Along the helices of this HEAT repeat protein from Strongyloidea, charged side chains sit right beside greasy ones. A binder has to cover the nonpolar surface without leaving nearby charges buried and unpaired.

The target sequence: MSLSATKAVASDTKLFEAFIGRLNDINSKVSLDGLDTYLATLPVLCKMYSTETHLKAVLNQLVLALMSHLSSKSEEHRTTAQKCLRETIKQIDPASLSPAIAAATRKANIKQKPFMLSIFNRLNFNLYPTKPKQVEVVALPILWECLKAGLADSEMKKAVTEFAKGLEQLMGERALLDQGSMELDPQRKKLLESLIR

The starting antibody Fv: VH: EVQLVESGGGLVQPGGSLRLSCAASGFTISKHLMSWVRQAPGKGLEWVANIFGFEGFNYYLDSLKGRFTISRDNAKNSLYLQMNSLRAEDTAVYYCAREFVGPGDRDAPWGQGTLVTVSS VL: DIQMTQSPSSLSASVGDRVTITCRASQGISKNLAWYQQKPGKAPKLLLYAASKHLSGVPSRFSGSGSGTDFTLTISSLQPEDFATYYCQQFNIDPSTFGQGTKVEIK

Folding the sequences together gives this model.
């Protein structure tokens, strides 16, 4: 990652587009190198690009590219992708990142979604104090979808349980259950109640 | 009612180790974002680490990563800070705190603090 | 890490004075800023969150404003019990960071 600080503002999207290109490479050595390089350089790049609104243009693609490796046959790819996503939520403005994480979580397959829910859960804690309505609008539909789909998979049940408990802590039990009454049949509302107990 | 009580501070030599404890009462610690914050004598507040939910979301002040470990024991409703390779600059009062996370919270409780002194 | 810079480092004021403390973030944090009060020998207490919203029981003479990088805490009419050190804290991105503090001394 080679751009100087004086050139960085004009070319920040090009840097992240380059990361996305390497992350999406079909050659597994190239994509792993892309993950390692992203992880190593993201903190420095984010310091260089403080208050970056243009990053929004590539956030969806970036999150999807990182998420794609969560279901890789390679343990190293899976583990490194998790580290990349953790660093991403550490470094990038939560309000900008939240829509991309939510969209990716909705698209996630059964092997990806448990981790994406955990990422989204943690991100919501940074965002809720100032943007509670935004979090509720984005996060609650995902919770309702998960409850309606059923929780037969043990990893998914664990992840949805933690996601529900997170929203309970942010909103309060009464507010969460009132919203659940509006969106869930009685059976699914009882499921929600049992998860946050 | 809601209470956090730190313990485990004391005098320790450079290079030594200490484990701080924080006993929580009046709420379930596993449901909250919990943190350690320290304050060197006569100095300002410095965030140390936090812990919540799914493993892998323990965050640390970068300069302390690798030396300090935050953990919790849900059965004992307690938070811990394991401090290794202690240095003189780690001398501080260490506070356990429940981080404020929602607009409906009335409290952001802190413990009374426990003093750690790192000196020859 | 996001650096938080408070100004001034200390000030002296009389009961009844209007006191203003500023906090600047090294990058945008939206309104993800909290203000704490700490009296000598005590743990910090949260006063304001989300830049301007009061925690329950906080006197109305405390007010906060700002968004992005520049934030202000104002005490409209200083009282004897307001003698304390005040800290800003960003909670936008981990690790959370505090300003260096502003000591308010009552004359």
């Amino acid at each position: 990652m080679s751009l100087s600080a004086t050139k960085a503002v004009a070319s920040d999207t090009k840097l992240f587009e380059a990361f996305i290109g390497r992350l999406n490479d079909i050659n597994s050595k190239v994509s792993l190198d892309g993950l390692d390089t992203y992880l190593a350089t993201l903190p420095v790049l984010c310091k260089m690009y403080s208050t970056e609104t243009h990053l929004k243009a590539v956030l969806n693609q970036l999150v999807l590219a990182l998420m794609s490796h969560l279901s890789s046959k390679s343990e190293e790819h899976r583990t490194t992708a998790q580290k990349c996503l953790r660093e991403t939520i550490k470094q990038i403005d939560p309000a900008s990142l939240s829509p991309a994480i939510a969209a990716a979580t909705r698209k996630a397959n059964i092997k990806q979604k448990p981790f994406m829910l955990s990422i989204f859960n943690r991100l919501n804690f940074n965002l809720y104090p100032t943007k509670p309505k935004q979090v509720e609008v984005v996060a609650l539909p995902i919770l309702w979808e998960c409850l309606k789909a059923g929780l037969a998979d043990s990893e998914m049940k664990k992840a949805v349980t933690e996601f529900a408990k997170g929203l309970e802590q942010l909103m309060g039990e009464r507010a969460l259950l009132d919203q659940g009454s509006m969106e869930l049949d009685p059976q699914r509302k009882k499921l929600l109640e049992s998860l946050i107990r | 009612e809601v209470q956090l009580v730190e313990s485990g501070g004391g005098l320790v030599q450079p290079g030594g180790s200490l484990r701080l404890s924080c006993a929580a009462s009046g709420f379930t610690i596993s449901k909250h974002l919990m943190s350690w914050v320290r304050q060197a004598p006569g100095k300002g507040l410095e965030w140390v680490a936090n812990i919540f939910g799914f493993e892998g979301f323990n965050y640390y002040l970068d300069s302390l990563k690798g030396r300090f470990t935050i953990s919790r024991d849900n059965a004992k409703n307690s938070l811990y800070l394991q401090m290794n390779s202690l240095r003189a600059e780690d001398t501080a009062v260490y506070y356990c705190a429940r981080e404020f996370v929602g607009p409906g919270d009335r409290d952001a409780p802190w413990g009374q603090g426990t003093l750690v002194t790192v000196s020859s | 890490d996001i650096q938080m810079t408070q100004s001034p480092s200390s000030l002296s004021a009389s009961v009844g004075d209007r006191v203003t403390i500023t906090c600047r973030a090294s990058q945008g944090i939206s309104k993800n800023l909290a203000w704490y009060q700490q009296k000598p020998g005590k743990a910090p207490k949260l006063l304001l969150y989300a830049a301007s919203k009061h925690l329950s029981g906080v006197p109305s003479r405390f007010s906060g404003s700002g968004s992005g990088t520049d934030f202000t805490l104002t005490i409209s009419s200083l009282q004897p019990e307001d003698f304390a050190t005040y800290y800003c804290q960003q909670f936008n991105i981990d690790p959370s960071t505090f300003g260096q503090g502003t000591k308010v001394e009552i004359k």

Binder residues are marked HC (heavy chain) or LC (light chain), and unmarked residues belong to the target. Numbering runs sequentially along each chain. Every structure and effect here comes from computational prediction, with nothing measured. Each round is compared with the working design, the best so far, and its changes carry forward only if they improve on it.

## Round 1

Is HC Leu33→Ile/LC Asp94→Glu harmful or helpful? Very helpful, the prediction says, and both join the working design. HC Ile33, in CDR-H1, retains leucine's contact with Phe125 and adds Arg122. LC Glu94, in CDR-L3, preserves the salt bridge to Arg122 and also lies against Lys90, plausibly thanks to its extra methylene. Either change could be responsible.

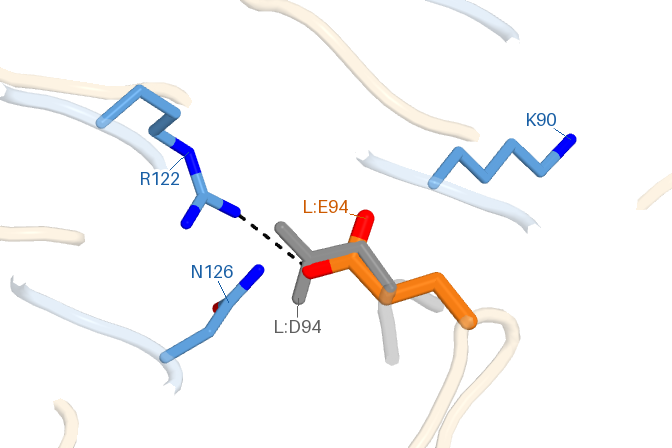
LC Asp94→Glu near Lys90, Arg122 and Asn126, with the old side chain gray, the new one orange and target residues blue. These views use one predicted model apiece and draw its polar contacts as dashes; a bond that most other predictions lack is treated as absent in the text.

## Round 2

Any binding benefit from LC Lys31→Asn? None; it's a predicted liability. This CDR-L1 position goes from grazing Thr130 to resting on it, while HC Tyr59 gains Arg122 and HC Phe57 loses Ile89. These contacts offer no clear explanation.

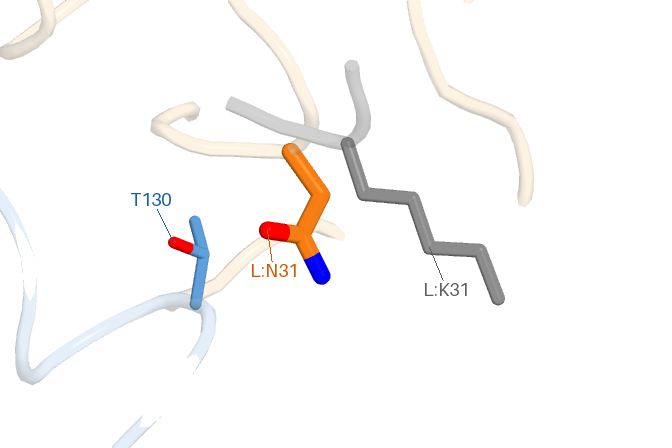
LC Lys31→Asn beside Thr130.

## Round 3

HC Val101→Ile/LC Tyr49→Phe/LC Ile93→Met: keep or toss? Toss; modelled binding worsens sharply. HC Ile101 adds Pro129 to valine's partners, Phe125 and Leu170. The framework residue LC Phe49 loses tyrosine's faint touch on Pro129, and LC Met93 stays peripheral. HC Phe52 leaves Asn121 and HC Tyr59 loses its hydrogen bond to the Arg86 backbone, so added bulk may be disturbing the fit.

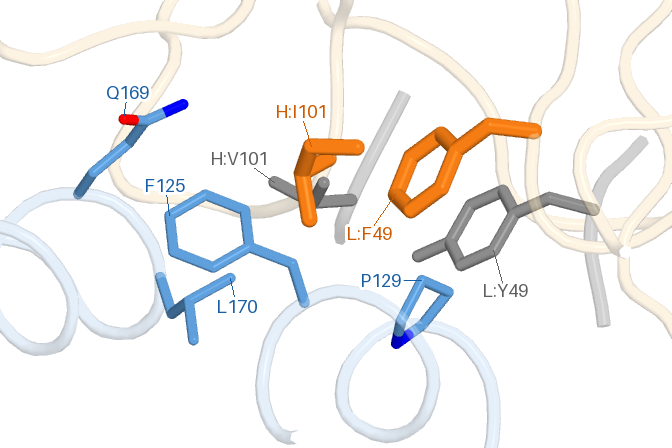
HC Val101→Ile/LC Tyr49→Phe with Phe125, Pro129 and Leu170.

## Round 4

Does HC His32→Lys/LC Asn32→Ile hurt or help? It hurts badly, by prediction. Little happens locally: HC Lys32 still meets Gln169, and LC Ile32 still skims Asn126 and Thr130. Isoleucine cannot hydrogen-bond to those polar side chains, and LC Phe91 slips off Pro129, but the cause remains uncertain.

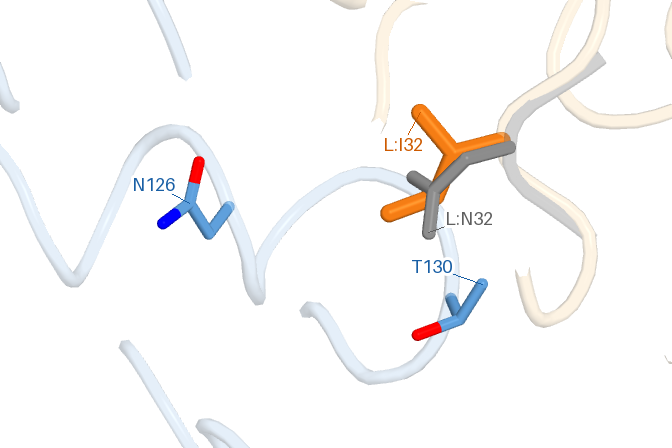
LC Asn32→Ile near Asn126 and Thr130, with the old binder laid onto the new pose.

## Round 5

Does binding gain anything from HC Phe57→Ala? No, the expected loss is large. This CDR-H2 ring spans Arg86, Ile89, Ser118, Ile119 and Arg122, and alanine holds none of them. The backbone hydrogen bond from HC Gly56 to Arg86 also goes. The position seems to need bulk to cover both the isoleucines and the arginines' hydrocarbon stems.

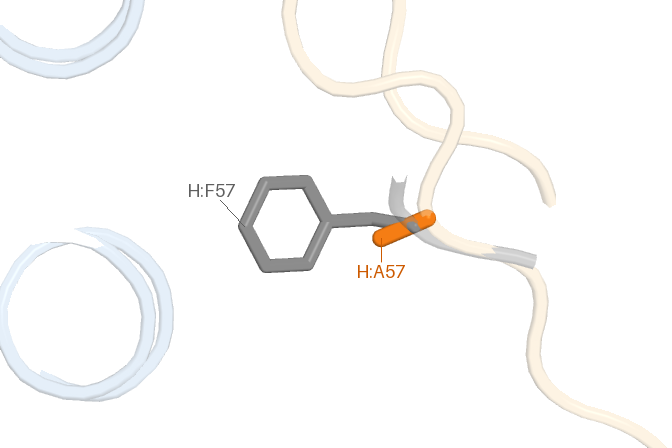
HC Phe57→Ala, with the old binder laid onto the new pose and no target residue close enough to draw.

## Round 6

Keep or toss HC Ile33→Leu/HC Gly56→Ala? Toss; predicted binding weakens. The restored leucine only brushes Arg122 and Phe125, and HC Ala56 gives up the backbone hydrogen bond to Arg86. Isoleucine's branching may fit better here, though the second change clouds the comparison.

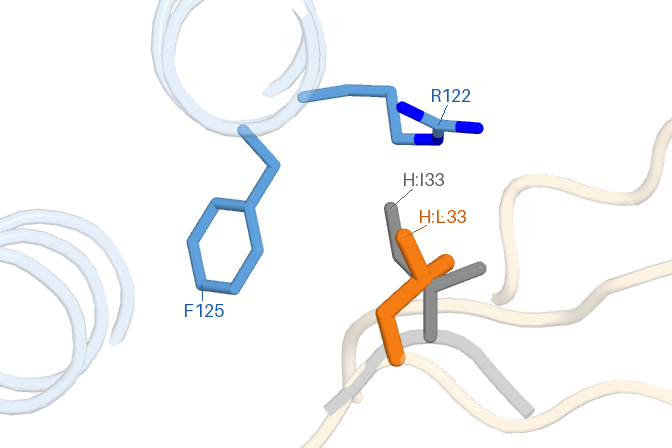
HC Ile33→Leu beside Arg122 and Phe125.

## Round 7

Is HC Gly56→Asn/LC Ile93→Phe harmful or helpful? Neither, apparently: computed binding holds level, and the working design stays put. HC Asn56 loses the Arg86 hydrogen bond, while LC Phe93 settles on Gln91, Ile92 and Asp93, a patch that isoleucine hardly reaches. The two effects may cancel, or both may be small.

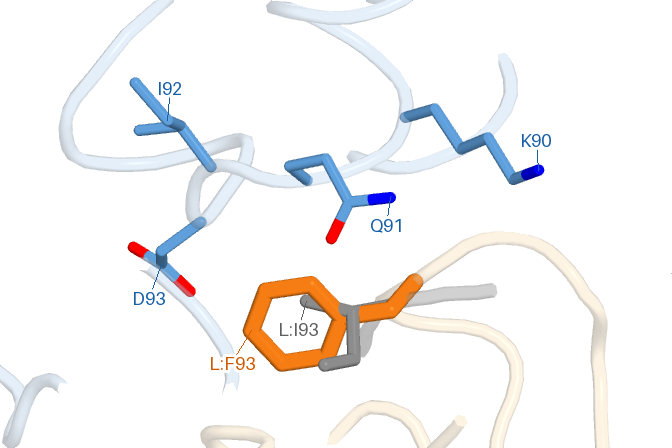
LC Ile93→Phe with Lys90, Gln91, Ile92 and Asp93.

## Round 8

Any benefit from HC Gly104→Lys? Yes, a predicted binding gain, and it carries forward. Glycine in CDR-H3 scarcely reaches Leu170, whereas lysine lies against Met171. No salt bridge appears, so the benefit probably comes from its long hydrocarbon stem.

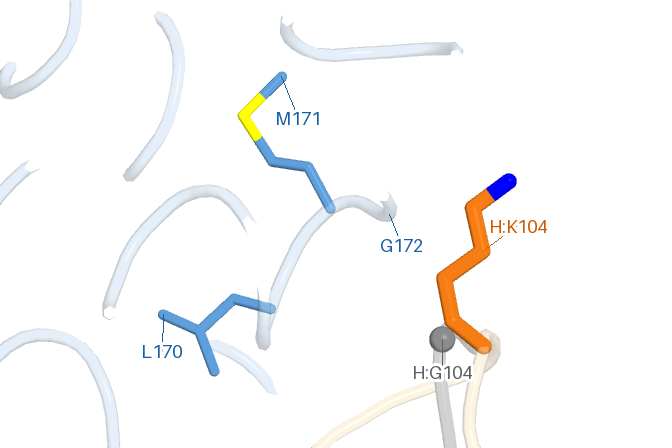
HC Gly104→Lys near Leu170, Met171 and Gly172.

## Round 9

HC Asp105→Pro/LC Asn32→Gly/LC Ile93→Leu: keep or toss? Toss; binding is expected to worsen. HC Pro105 drops a faint Gln169 contact, LC Gly32 loses touch with Asn126, and LC Leu93 adds Ile92 to Gln91. HC Pro103 displaces HC Lys104 on Met171, hinting that the new proline reshapes the loop.

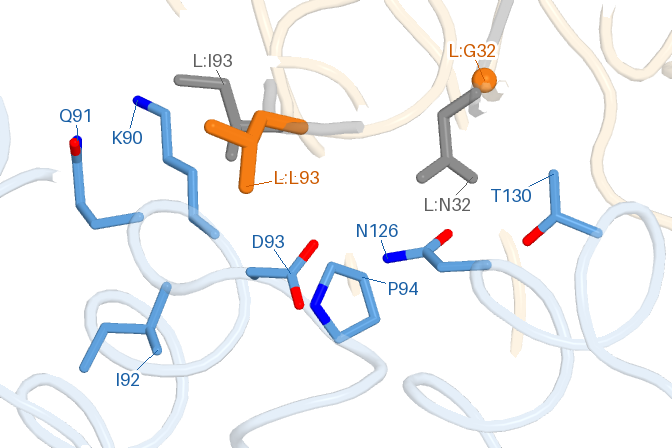
LC Ile93→Leu/LC Asn32→Gly with Gln91, Ile92, Asn126 and Thr130.

## Round 10

Does LC Asn32→Asp/LC Phe91→Trp/LC Ile93→Val harm or help? It harms predicted binding. LC Trp91 stays on Pro129 and trades Thr130 for a hydrogen bond to the Asn126 backbone, while LC Val93 retains Gln91. LC Asp32 hydrogen-bonds to Thr130 but brings negative charge close to Asp93. That repulsion may contribute, as may the lost salt bridge between HC Lys31 and Glu168.

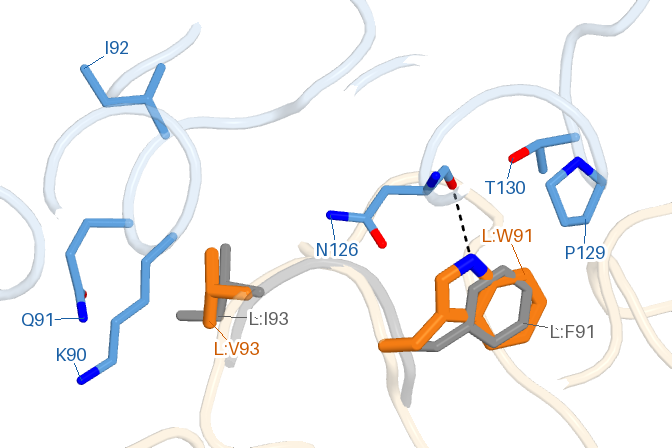
LC Phe91→Trp/LC Ile93→Val with Gln91, Asn126, Pro129 and Thr130.

## Round 11

Any binding benefit from HC Glu55→Asp/HC Glu99→Lys/LC Asn92→Lys? Yes, the model predicts one, and all three enter the working design. HC Asp55 forms a salt bridge with Arg86, where glutamate only hovered near Lys158 and Glu162. LC Lys92, formerly a marginal contact, pairs with Glu52 and rests on Asp93. HC Lys99 comes just within reach of Phe125 and Asn126. Matched charges plausibly outweigh HC Phe57's withdrawal from Ser118, Ile119 and Arg122, though no change is tested alone.

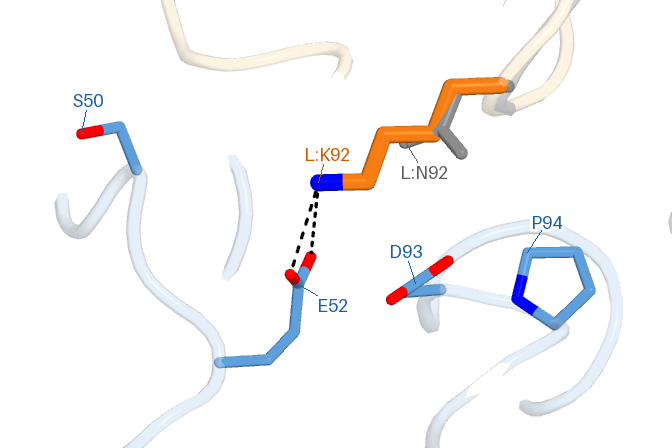
LC Asn92→Lys with Glu52, Asp93 and Pro94.

## Round 12

Keep or toss HC Tyr59→Glu/HC Val101→Met/LC Lys92→Asn? Toss; computed binding falls steeply. HC Glu59 loses tyrosine's hydrogen bond to the Arg86 backbone and its packing on Lys90 and Arg122. HC Met101 stays on Phe125 but swaps Leu170 for Gln169. LC Asn92 exchanges the Glu52 salt bridge for contacts with Asp93 and Pro94. Any of these could be costly.

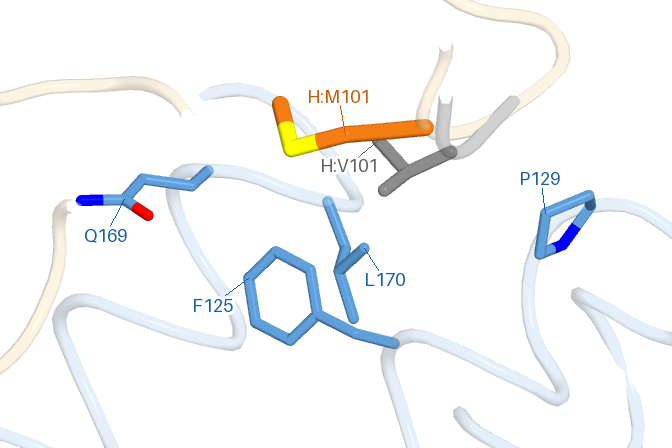
HC Val101→Met with Phe125, Gln169 and Leu170.

## Round 13

Is HC Phe52→Gln harmful or helpful? Harmful, judging by the prediction. The CDR-H2 ring covers Asn121, Arg122 and Phe125. Glutamine retains only Phe125, adds a hydrogen bond to Gln169, and the binder shifts position. The ring's broad face probably helps seat the antibody.

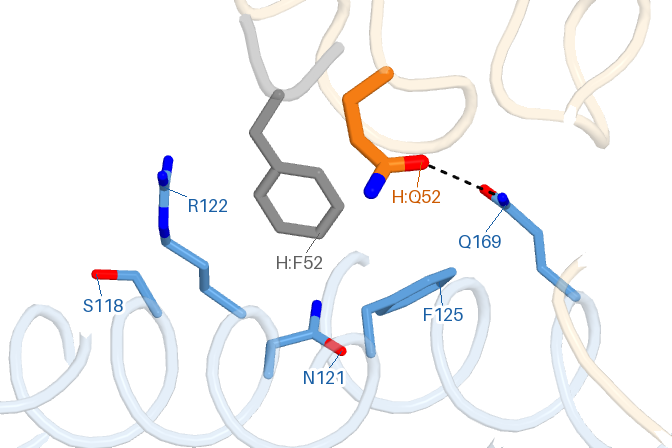
HC Phe52→Gln with Asn121, Arg122, Phe125 and Gln169.

## Round 14

Anything to gain from HC Phe57→Trp? No predicted benefit and no harm, so phenylalanine stays. Both rings lie on Arg86. Together with the earlier alanine result, this suggests that a large flat side chain matters more than which one.

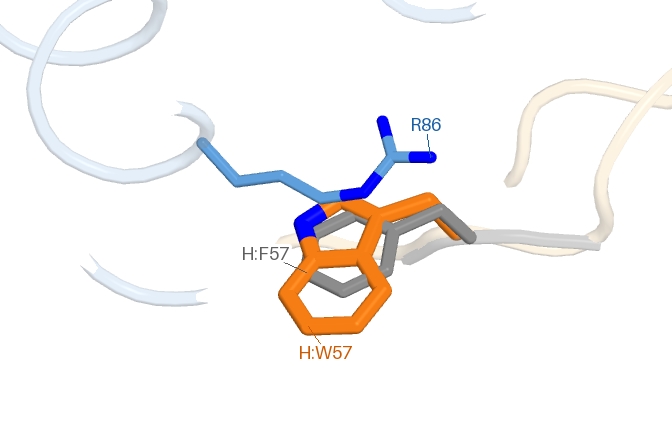
HC Phe57→Trp beside Arg86.

## Round 15

HC Lys31→Phe/HC Phe52→Leu/LC Glu94→Trp: keep or toss? Toss; expected binding is far weaker. HC Phe31 touches Lys165 and Gln169 but forfeits the Glu168 salt bridge. LC Trp94 stays on Lys90 but cannot pair with Arg122. HC Leu52 holds only Arg122, losing Asn121 and Phe125. Greasy surface seems a poor substitute for two charge pairs and a well-placed ring.

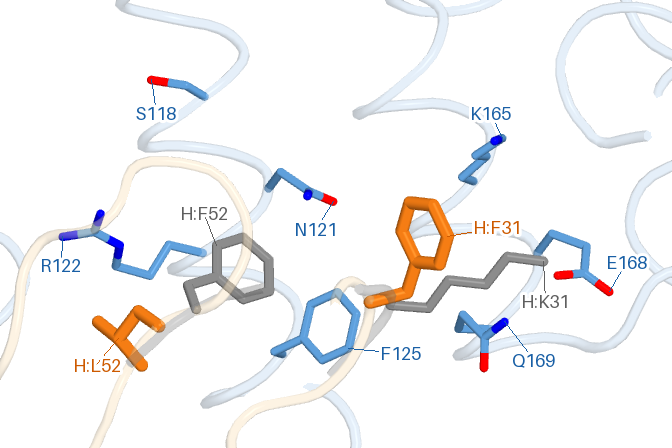
HC Lys31→Phe/HC Phe52→Leu with Arg122, Phe125, Lys165 and Glu168.

## Round 16

Does LC Gln27→Ser hurt or help? Neither, in the model, and it isn't adopted. This CDR-L1 position makes no lasting target contact with either side chain, which likely explains the indifference.

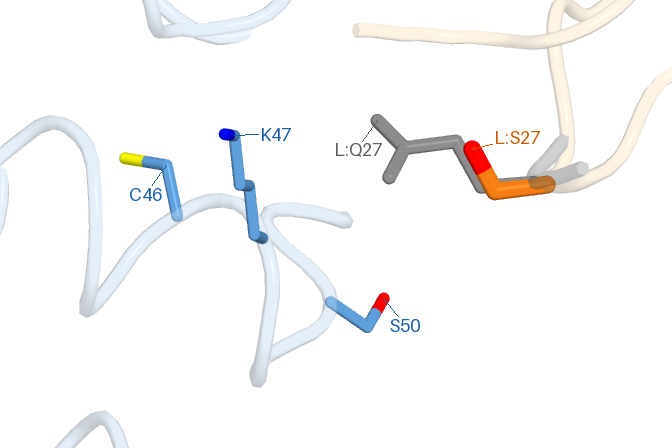
LC Gln27→Ser with Cys46, Lys47 and Ser50.

## Round 17

Any binding benefit from HC Phe54→Gln/HC Asp55→Leu/HC Tyr59→Asp? None; it's a severe predicted liability. HC Gln54 replaces packing on Phe125, Glu162, Lys165 and Gly166 with a backbone hydrogen bond to Glu162. HC Leu55 trades the Arg86 salt bridge for a backbone hydrogen bond and contact with Ser118. HC Asp59 gains salt bridges to Lys90 and Arg122, but these apparently cannot make up for two lost rings and the Arg86 pairing.

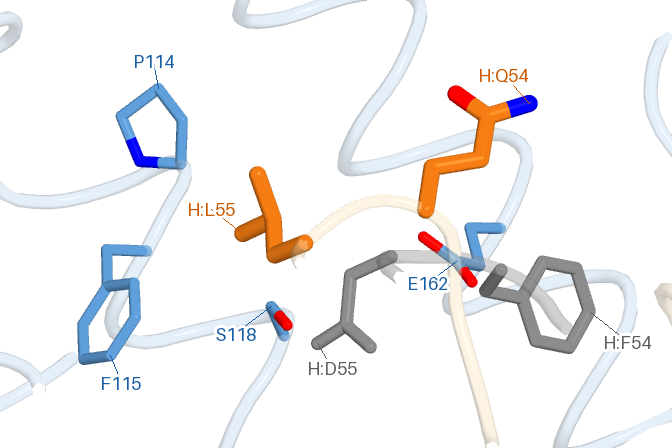
HC Phe54→Gln/HC Asp55→Leu with Phe115, Ser118 and Glu162, the old binder laid onto the new pose.

## What the target wants

The best design overall comes from round 11 and carries the changes from rounds 1, 8 and 11. Its interface is confidently modelled, and its predicted binding far exceeds the starting design's.

Its sequence: VH: EVQLVESGGGLVQPGGSLRLSCAASGFTISKHIMSWVRQAPGKGLEWVANIFGFDGFNYYLDSLKGRFTISRDNAKNSLYLQMNSLRAEDTAVYYCARKFVGPKDRDAPWGQGTLVTVSS VL: DIQMTQSPSSLSASVGDRVTITCRASQGISKNLAWYQQKPGKAPKLLLYAASKHLSGVPSRFSGSGSGTDFTLTISSLQPEDFATYYCQQFKIEPSTFGQGTKVEIK

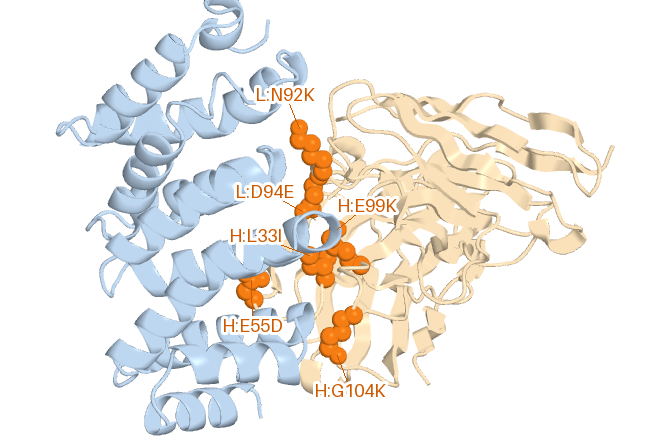
The final complex, with the target pale blue, the binder pale orange and side chains that differ from the start as orange spheres.

The predictions favor a nonpolar core around Phe125 and Arg122, ringed by matched charges. Single changes give the firmest evidence: an aromatic ring at HC 52 and HC 57, a long side chain at HC 104 reaching Met171, and lysine over asparagine at LC 31.

Grouped changes point more tentatively to HC Phe54 and HC Tyr59 for broad packing, compact HC Ile33 and HC Val101 against Phe125, and a neutral, polar LC Asn32 by Thr130. Around the edge, the favored design pairs HC Asp55 with Arg86, LC Glu94 with Arg122, LC Lys92 with Glu52 and HC Lys31 with Glu168, and retains the framework bridge from HC Asp62 to Lys90.

The predictions discourage replacing the CDR-H2 rings with smaller or polar residues, even for a new hydrogen bond or salt bridge. They also caution against swapping paired charges for greasy bulk or placing an acid beside Asp93.